We start with a nanobody that sits against a HIT domain-containing protein from Pseudomonadota. Its CDR2 lies between a target helix and the neighbouring loops, with CDR3 touching alongside.

Here is the target: MSPSAWSLHPTLEKDTISIGDLPLSRVLVIKDANYPWLLLVPRRPDAVEIIDLNEIEQAQLTTEINRVARALKEITKPDKLNIAALGNVVPQLHVHIIARRTTDAAWPRPVWGAVPPLAHDPQEVEAFIAALRRKIWLS

And here is the starting binder: QLQLVESGGGLVQAGGSMRLSCAASGFVNILGMGWHRQAPGKQRELVAKIGVLLTIYDDSVKGRFTISRDNTKNTVYLQMNSLKVEDTAVYYCAARVSLDKKLYQYWGQGTQVTVSS

Predicted starting complex, target first:
């Protein structure tokens, strides 16, 4: 018997690189070189909306969003962060944390549907993941 | 039109400093800018770049070279300190650009840096 029954949605697994787990959420990087774009996916079975989480879990999610967003901001030094939960295509609850620059491909619009995804430079994304791990788990 | 223009190269004594600059004009959707170098008989190698995610330096220049970008955008600088004879090369500005949903790497003409002992 599997007590958790939680697994990452196949679309998210395909489109991301996992970088680690916080107490509630899996932290992932979106495979799109246009933007520094992270996801947090609470590891709660059947969660589709933030309100499906109880008060303790919602507070924990907020704490984890803040921690990851601070790390992203420090590393990428963006003009703005976008933080959103959009689930029309993938209903599994996930929170986007995106570093935006006035020069990026979608500015000032949301990133969804703006341009096709571009593959990351493997060396750059590896260094980025290492930097995120240090800031989120070792600082 | 679409141009990367380097400046700042020349001759310098070992231990000295030099600053390269590169201005990009006519580009949109620049994903990254940086510097590569090519020593005689060698392949062109990355020196430093400011990418979408972070800044990367080659190990041989860490702590000695600093890449920066002008707040007016589309200009990148390479501050080179504690120069060594091994740093002698043609330095090329590079820009990674998304055009028509495809990635391209554009290059400047190069500027010679010669470090004498």
């Amino acid at each position: 018997m599997s007590p958790s029954a939680w697994s990452l949605h196949p679309t998210l697994e395909k489109d991301t690189i996992s970088i680690g787990d916080l107490p509630l959420s899996r932290v992932l990087v979106i495979k799109d070189a246009n933007y520094p774009w992270l996801l947090l996916v609470p590891r709660r079975p059947d969660a589709v909306e933030i309100i499906d989480l109880n008060e303790i879990e919602q507070a924990q999610l907020t704490t984890e969003i803040n921690r990851v967003a601070r790390a992203l901001k420090e590393i990428t030094k963006p003009d703005k962060l976008n933080i959103a939960a959009l689930g029309n295509v993938v209903p599994q609850l996930h929170v986007h944390i995106i570093a935006r620059r006035t020069t990026d491909a979608a500015w000032p619009r949301p990133v969804w549907g703006a341009v096709p995804p571009l593959a990351h430079d493997p060396q750059e994304v590896e260094a980025f993941i290492a930097a995120l791990r240090r800031k989120i788990w070792l600082s | 039109q679409l141009q990367l223009v380097e400046s700042g190269g020349g001759l310098v004594q070992a231990g000295g400093s030099m600053r390269l600059s590169c201005a990009a004009s006519g580009f949109v959707n620049i994903l990254g800018m940086g510097w590569h170098r090519q020593a005689p008989g060698k392949q062109r190698e990355l020196v430093a770049k400011i990418g979408v995610l972070l800044t990367i330096y080659d190990d041989s220049v860490k702590g000695r070279f600093t890449i920066s970008r002008d707040n007016t955008k589309n200009t990148v600088y390479l501050q080179m300190n504690s120069l060594k004879v091994e740093d002698t090369a043609v330095y090329y500005c590079a820009a990674r650009v998304s055009l028509d949903k495809k990635l391209y790497q554009y290059w400047g003409q190069g500027t010679q840096v010669t470090v004498s002992s």

Numbering runs sequentially along each chain, with no antibody scheme applied. No experiment stands behind these structures or binding outcomes; all are predictions.

In the binder's CDR2, Lys49 forms a salt bridge with target Asp121. Val52 rests on the target's Tyr35 and Pro36, with backbone hydrogen bonds to Arg101 and Glu124. Leu53 nestles among target Pro36, His120, Glu124, Val125 and Phe128, its backbone also bonding to Glu124, and Leu54 lies against target Ala127 and Phe128. From CDR3, Ser98 meets target Leu118 and Lys101 meets target Pro116. This is our baseline, and a mutant replaces it only by ranking better.

The first mutant, G51Q, gives a predicted loss of affinity. Binder Gly51 only grazes target Glu124, whereas glutamine packs against it and hydrogen-bonds to it. Binder Arg96 gains a salt bridge to that glutamate too, but Val52 loses its backbone bond there and the Lys49 salt bridge disappears. The new contacts seem to displace more useful ones.

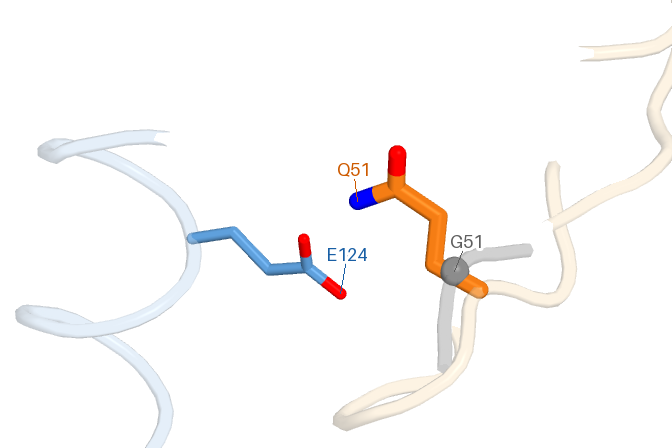
G51Q beside target Glu124, with the old side chain gray, the new one orange and the target blue. Each close-up shows one of several predicted models, with close polar atoms joined by dashes; the discussion ignores those that don't recur across predictions.

L53Y leaves the binder's modelled hold looser than the baseline's. Tyrosine keeps the leucine's neighbours and adds a hydrogen bond to target His120, but gives up the backbone bond to Glu124. Perhaps the larger ring fits only by shifting the backbone.

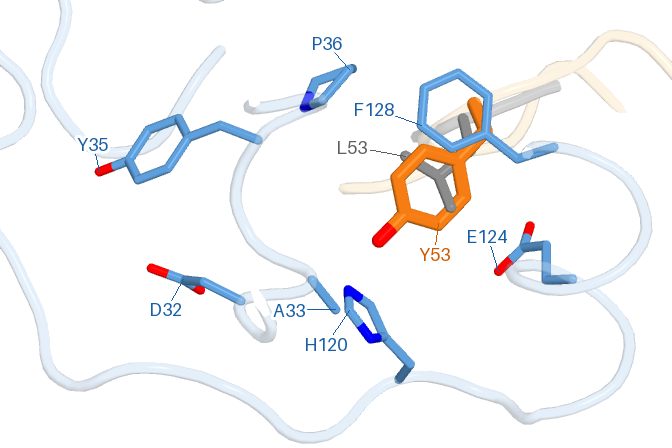
L53Y among target Pro36, His120, Glu124 and Phe128.

For predicted binding, K49N/L103D is harmful. The mutant cannot be placed reliably, so we have only the old contacts to reason from. Asparagine lacks the charge that paired with target Asp121, and aspartate puts a charge where leucine brushed target Leu118 and Ala119. Either mutation could be responsible.

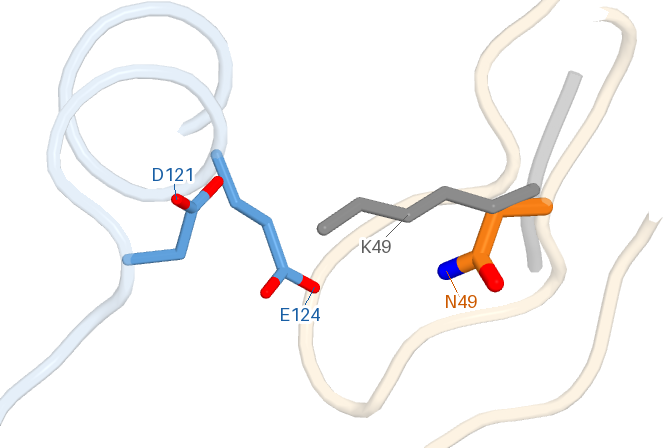
K49N with target Asp121 and Glu124.

V52D is strongly detrimental to computed binding, and no dependable binding geometry emerges. Valine lay on target Tyr35 and Pro36. An aspartate there would probably have to shed water against those rings while sitting near the like charge of target Glu124.

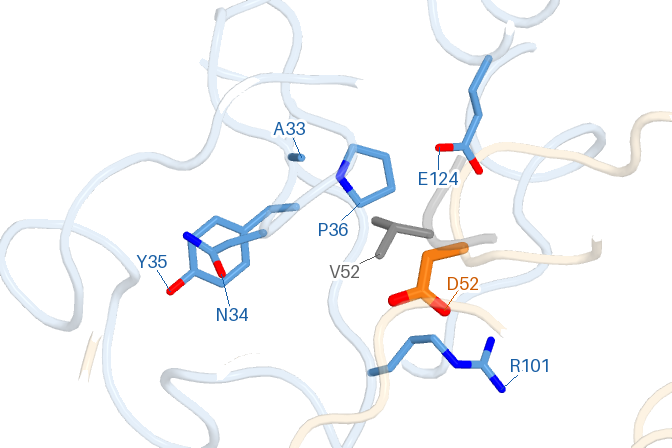
V52D with target Tyr35, Pro36, Arg101 and Glu124.

The K49H mutant's predicted affinity falls sharply, and its placement is uncertain as well. Histidine is shorter than lysine and mostly uncharged at neutral pH, making it a poor partner for target Asp121. With this position changed alone, we have better grounds to infer that the long, positive side chain matters.

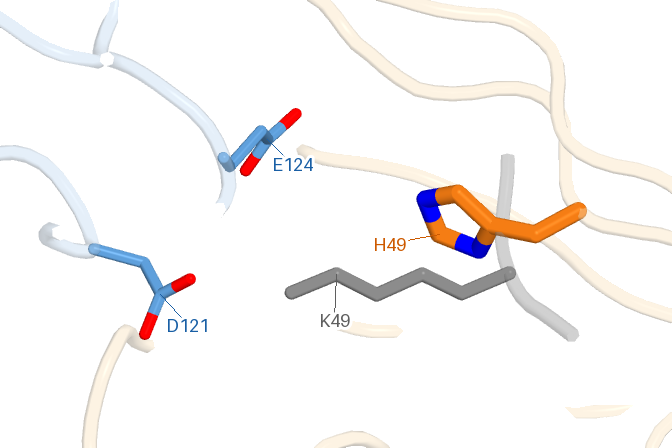
K49H with target Asp121 and Glu124.

L53H brings a loss in predicted affinity. Histidine keeps the backbone bond to target Glu124, adds another hydrogen bond to it and reaches Ala33, but lets go of Val125. As with tyrosine, added polar bonding apparently fails to replace the fit of leucine in this partly hydrophobic pocket.

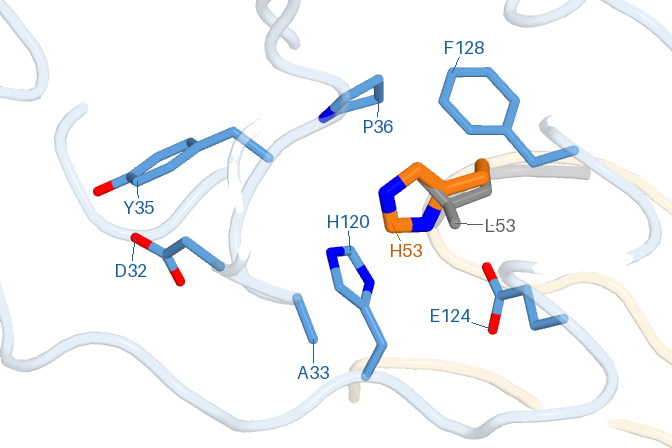
L53H among target Ala33, Pro36, His120, Glu124 and Phe128.

L53R leaves the expected hold much looser, with no trustworthy arrangement to inspect. Target Glu124 might look like a partner for arginine, but the leucine also lay against Pro36, Val125 and Phe128. Burying a long, charged side chain among those is likely to be costly.

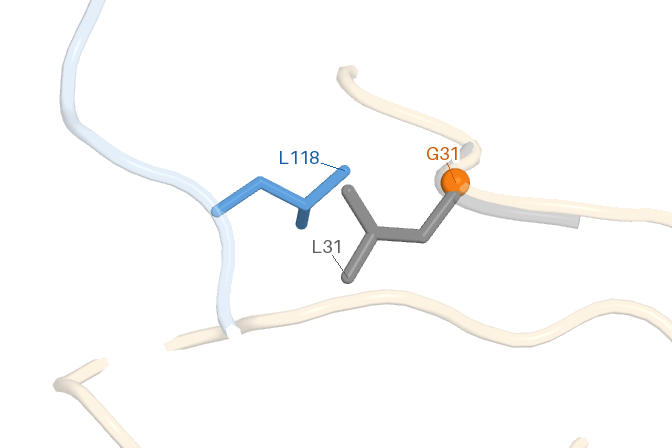
L53R with target His120, Glu124, Val125 and Phe128.

In CDR1, L31G harms predicted binding. Leucine only skims target Ala33, Asn34 and Leu118, and glycine retains just a faint touch on Leu118. Hydrogen bonds even appear elsewhere, from the backbone of binder Leu54 to target Glu124 and from binder Ser98 to the backbone of target Ala119. The contacts don't explain the loss, though glycine may make the loop floppier.

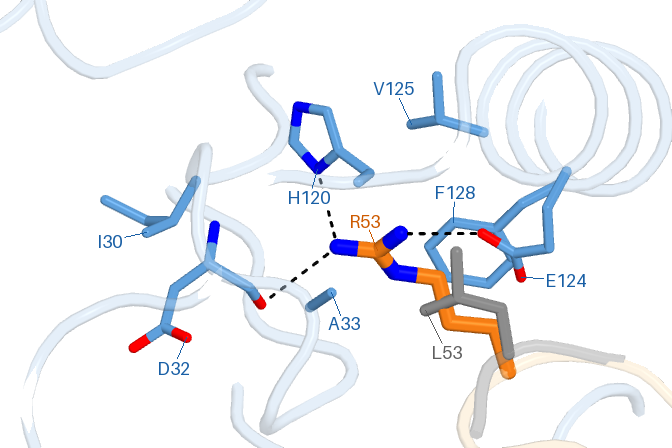
L31G near target Leu118, with the old binder laid onto the new pose.

For modelled binding, V52L/S98G is detrimental. Leu52 keeps target Pro36 but loses Tyr35 and the backbone bonds, while Gly98 all but leaves target Leu118. The Lys49 salt bridge goes, and binder Leu53 loses target His120 and its backbone bond to Glu124. New links from binder Asn29 to target Asn34 and from binder Arg96 to target Glu124 don't compensate. CDR2 looks unseated, although we cannot separate the two mutations.

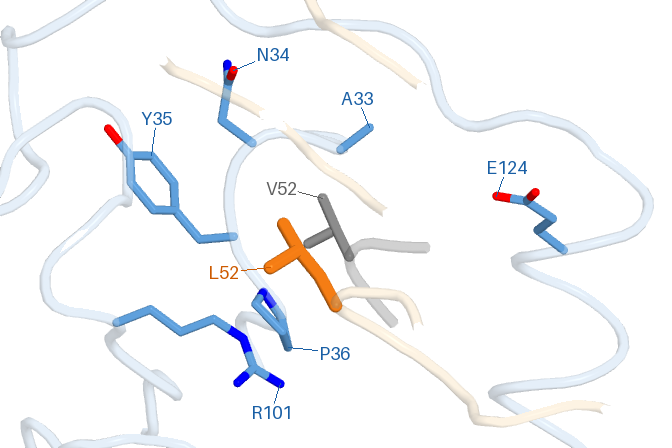
V52L with target Tyr35, Pro36, Arg101 and Glu124.

The L54I mutant's predicted affinity increases. Isoleucine keeps target Ala127 and Phe128 and also reaches Ile75, while binder Ile56 gains packing against target Gln123. Leucine and isoleucine are the same size, so moving the branch closer to the backbone seems to give a better match in shape. We carry L54I forward in the new baseline.

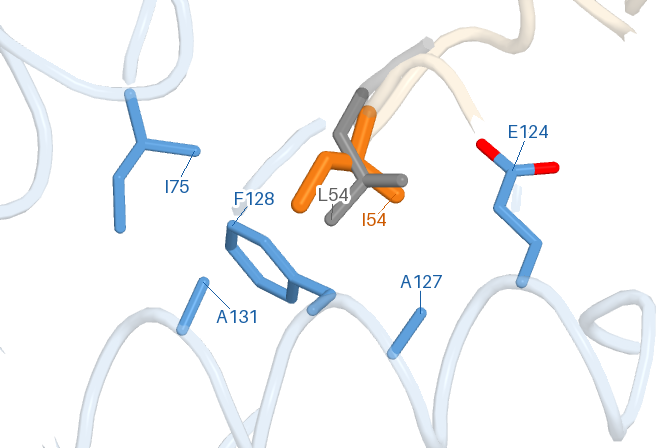
L54I with target Ile75, Ala127 and Phe128.

I54W/I56H produces a large predicted loss of affinity, and how it would sit is unclear. In the baseline, Ile54 covers target Ile75, Ala127 and Phe128, and Ile56 lies along target Gln123, Glu124 and Ala127. Swapping both compact side chains for rings may spoil the fit against the helix.

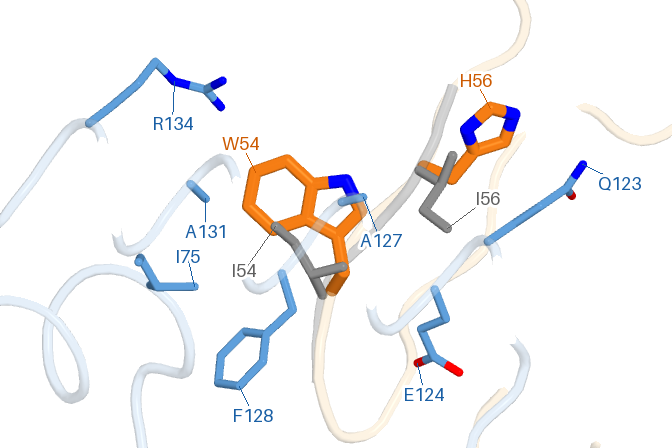
I54W/I56H with target Ile75, Gln123, Glu124, Ala127 and Phe128.

L103F loosens the computed hold. In the current baseline, binder Leu103 rests against target Leu118 and Ala119, and phenylalanine does the same. Binder Arg96 even gains a salt bridge to target Asp121, so the contacts offer no clear reason for the decline.

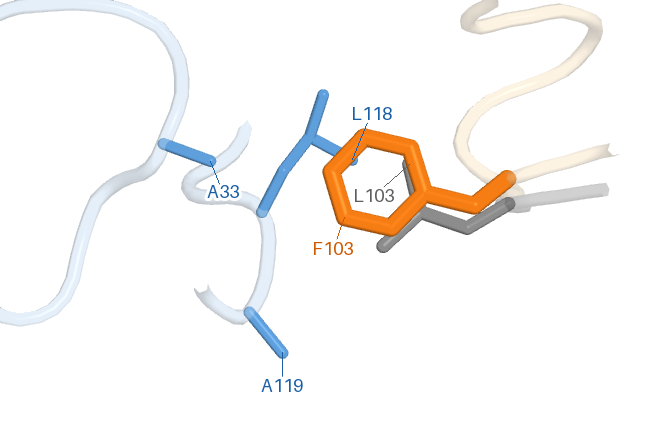
L103F with target Ala33, Leu118 and Ala119.

For predicted binding, I54W/K101G is very harmful. Tryptophan keeps the isoleucine's partners, extends to target Ala131 and gains a backbone bond to Glu124. Glycine gives up target Pro116 and only brushes Leu118. Both mutants carrying Trp54 fare badly, which casts suspicion on its bulk, but neither tests it alone.

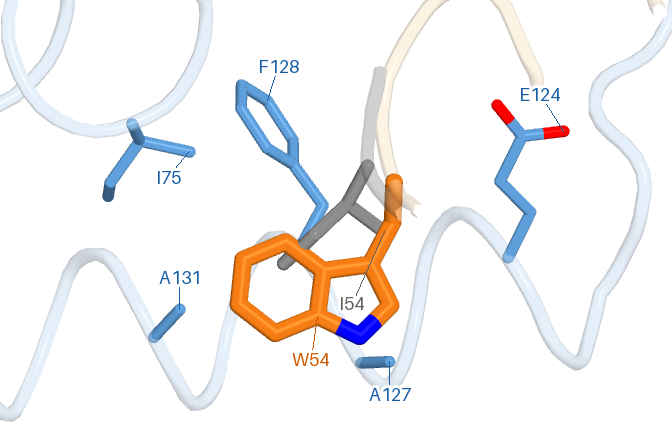
I54W with target Ile75, Glu124, Ala127, Phe128 and Ala131.

N29R/K101G is beneficial for modelled binding. Binder Asn29 hardly reached target Asn34 and Leu118, whereas the longer arginine hydrogen-bonds to Asn34 and leans on Ala105. Gly101 again loses target Pro116. The arginine's reach is a plausible source of the gain, but the credit belongs to the pair, and both join the baseline. Since Gly101 can be part of an improvement, tryptophan looks the likelier problem in the previous mutant.

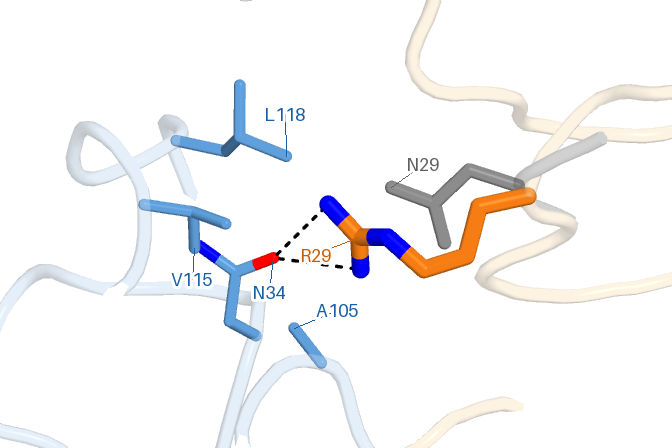
N29R with target Asn34, Ala105, Val115 and Leu118.

The V52A/I54G mutant's expected affinity drops steeply. Alanine holds only target Pro36, losing Tyr35 and the backbone bonds. Glycine abandons target Ala127 and Phe128 and scarcely meets Ile75. Binder Lys49 now packs against target Glu124, but binder Leu53 loses its backbone bond there. Trimming both of that leucine's neighbours seems to remove the support that seats the loop.

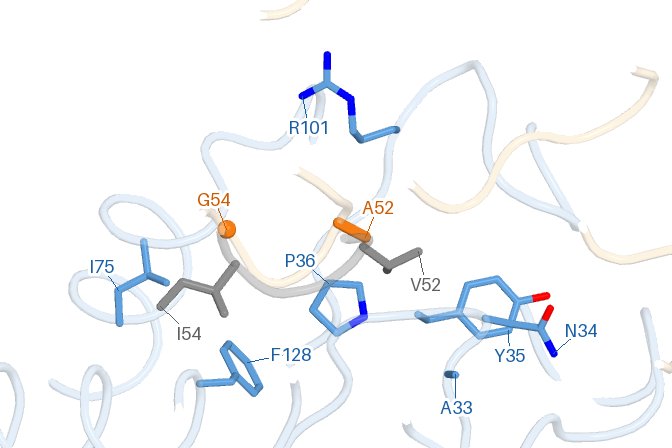
V52A/I54G with target Tyr35, Pro36, Ile75, Arg101 and Phe128.

L103I/Q105L comes out about level with the baseline in predicted affinity. Isoleucine covers target Leu118 and Ala119 as leucine did, and binder position 105 makes no lasting contact as either residue. We keep the baseline.

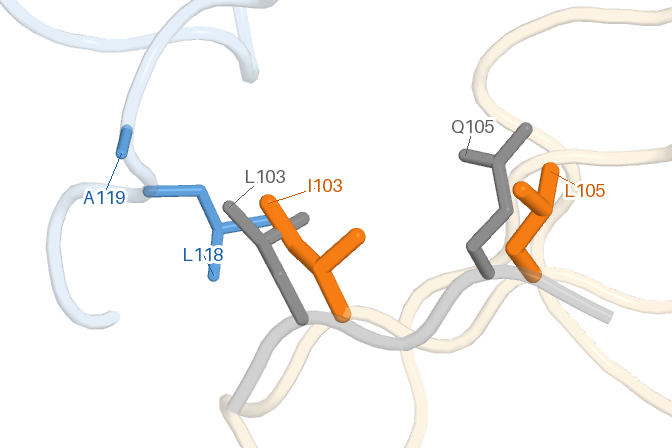
L103I/Q105L with target Leu118 and Ala119.

L103I alone leaves the modelled hold much as it was, with the same packing on target Leu118 and Ala119. This patch seems to accept either isomer, and the comparison suggests that Q105L does little. The mutation is not carried forward.

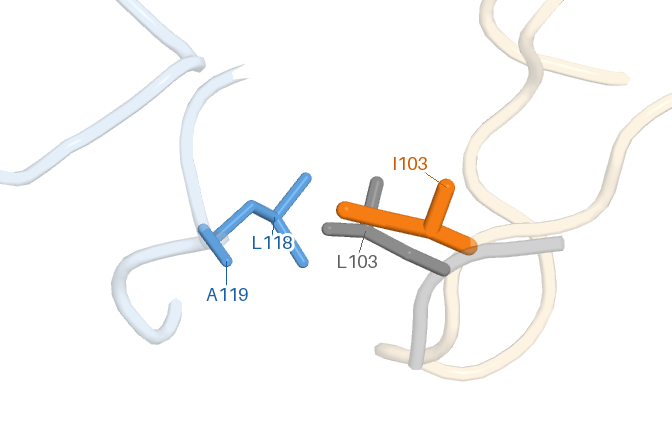
L103I with target Leu118 and Ala119.

For predicted binding, M33I is beneficial. Neither methionine nor isoleucine at this CDR1 position is in sustained contact with the target, so the interface doesn't explain the gain. A less flexible, branched side chain might steady the binder's own loops, but that is conjecture. We keep M33I.

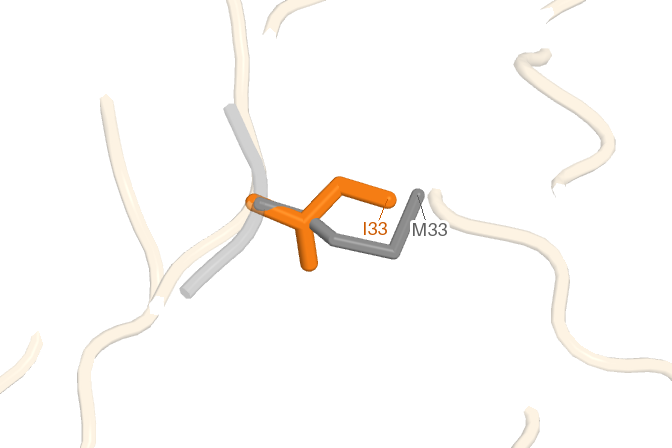
M33I, with no target residue close enough to be drawn.

The best design overall is therefore N29R/M33I/L54I/K101G, which is predicted to bind far better than the start and has a confidently modelled interface.

Here is its sequence: QLQLVESGGGLVQAGGSMRLSCAASGFVRILGIGWHRQAPGKQRELVAKIGVLITIYDDSVKGRFTISRDNTKNTVYLQMNSLKVEDTAVYYCAARVSLDGKLYQYWGQGTQVTVSS

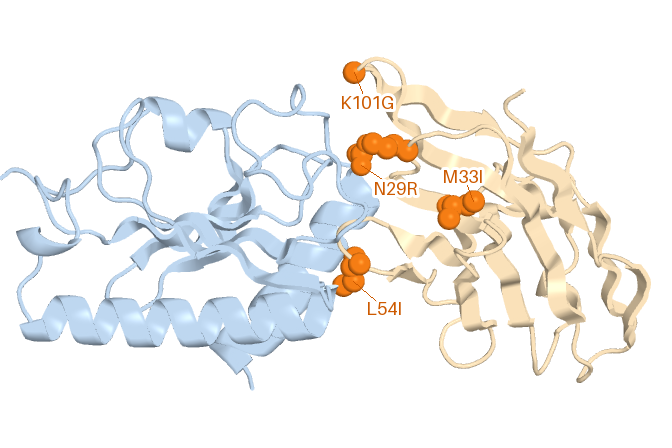
The whole final complex, with the target pale blue, the binder pale orange and the side chains that differ from the start as orange spheres.

So what does this target want? The predictions favor medium-sized aliphatic side chains at the heart of CDR2: Val52 on target Tyr35 and Pro36, Leu53 among target Pro36, His120, Val125 and Phe128, and Ile54 across target Ile75, Ala127 and Phe128. They favor preserving that loop's backbone bonds to target Arg101 and Glu124, along with binder Lys49, which in the final design forms salt bridges to both Asp121 and Glu124 of the target.

Around that core, the favored binder has Arg29 reaching target Asn34 and Ala105, together with Gly101. Its Ile56 lies on target Gln123, and its Arg96 rests against target Asp121 while bonding to the backbone of Ala119. Leucine or isoleucine at binder position 103 suits target Leu118 and Ala119, and binder Leu31 and Ile33 are preferred despite little or no direct contact.

The predictions argue against taking the positive charge from binder position 49, putting charged side chains at 52 or 53, and placing rings at 53 or 103. Less certainly, because the mutations came in pairs, they disfavor resizing Val52 or making position 54 much larger or smaller. And they caution against judging a mutant by a new hydrogen bond or salt bridge, since several gain one and still rank lower, often while losing a contact that CDR2 already had.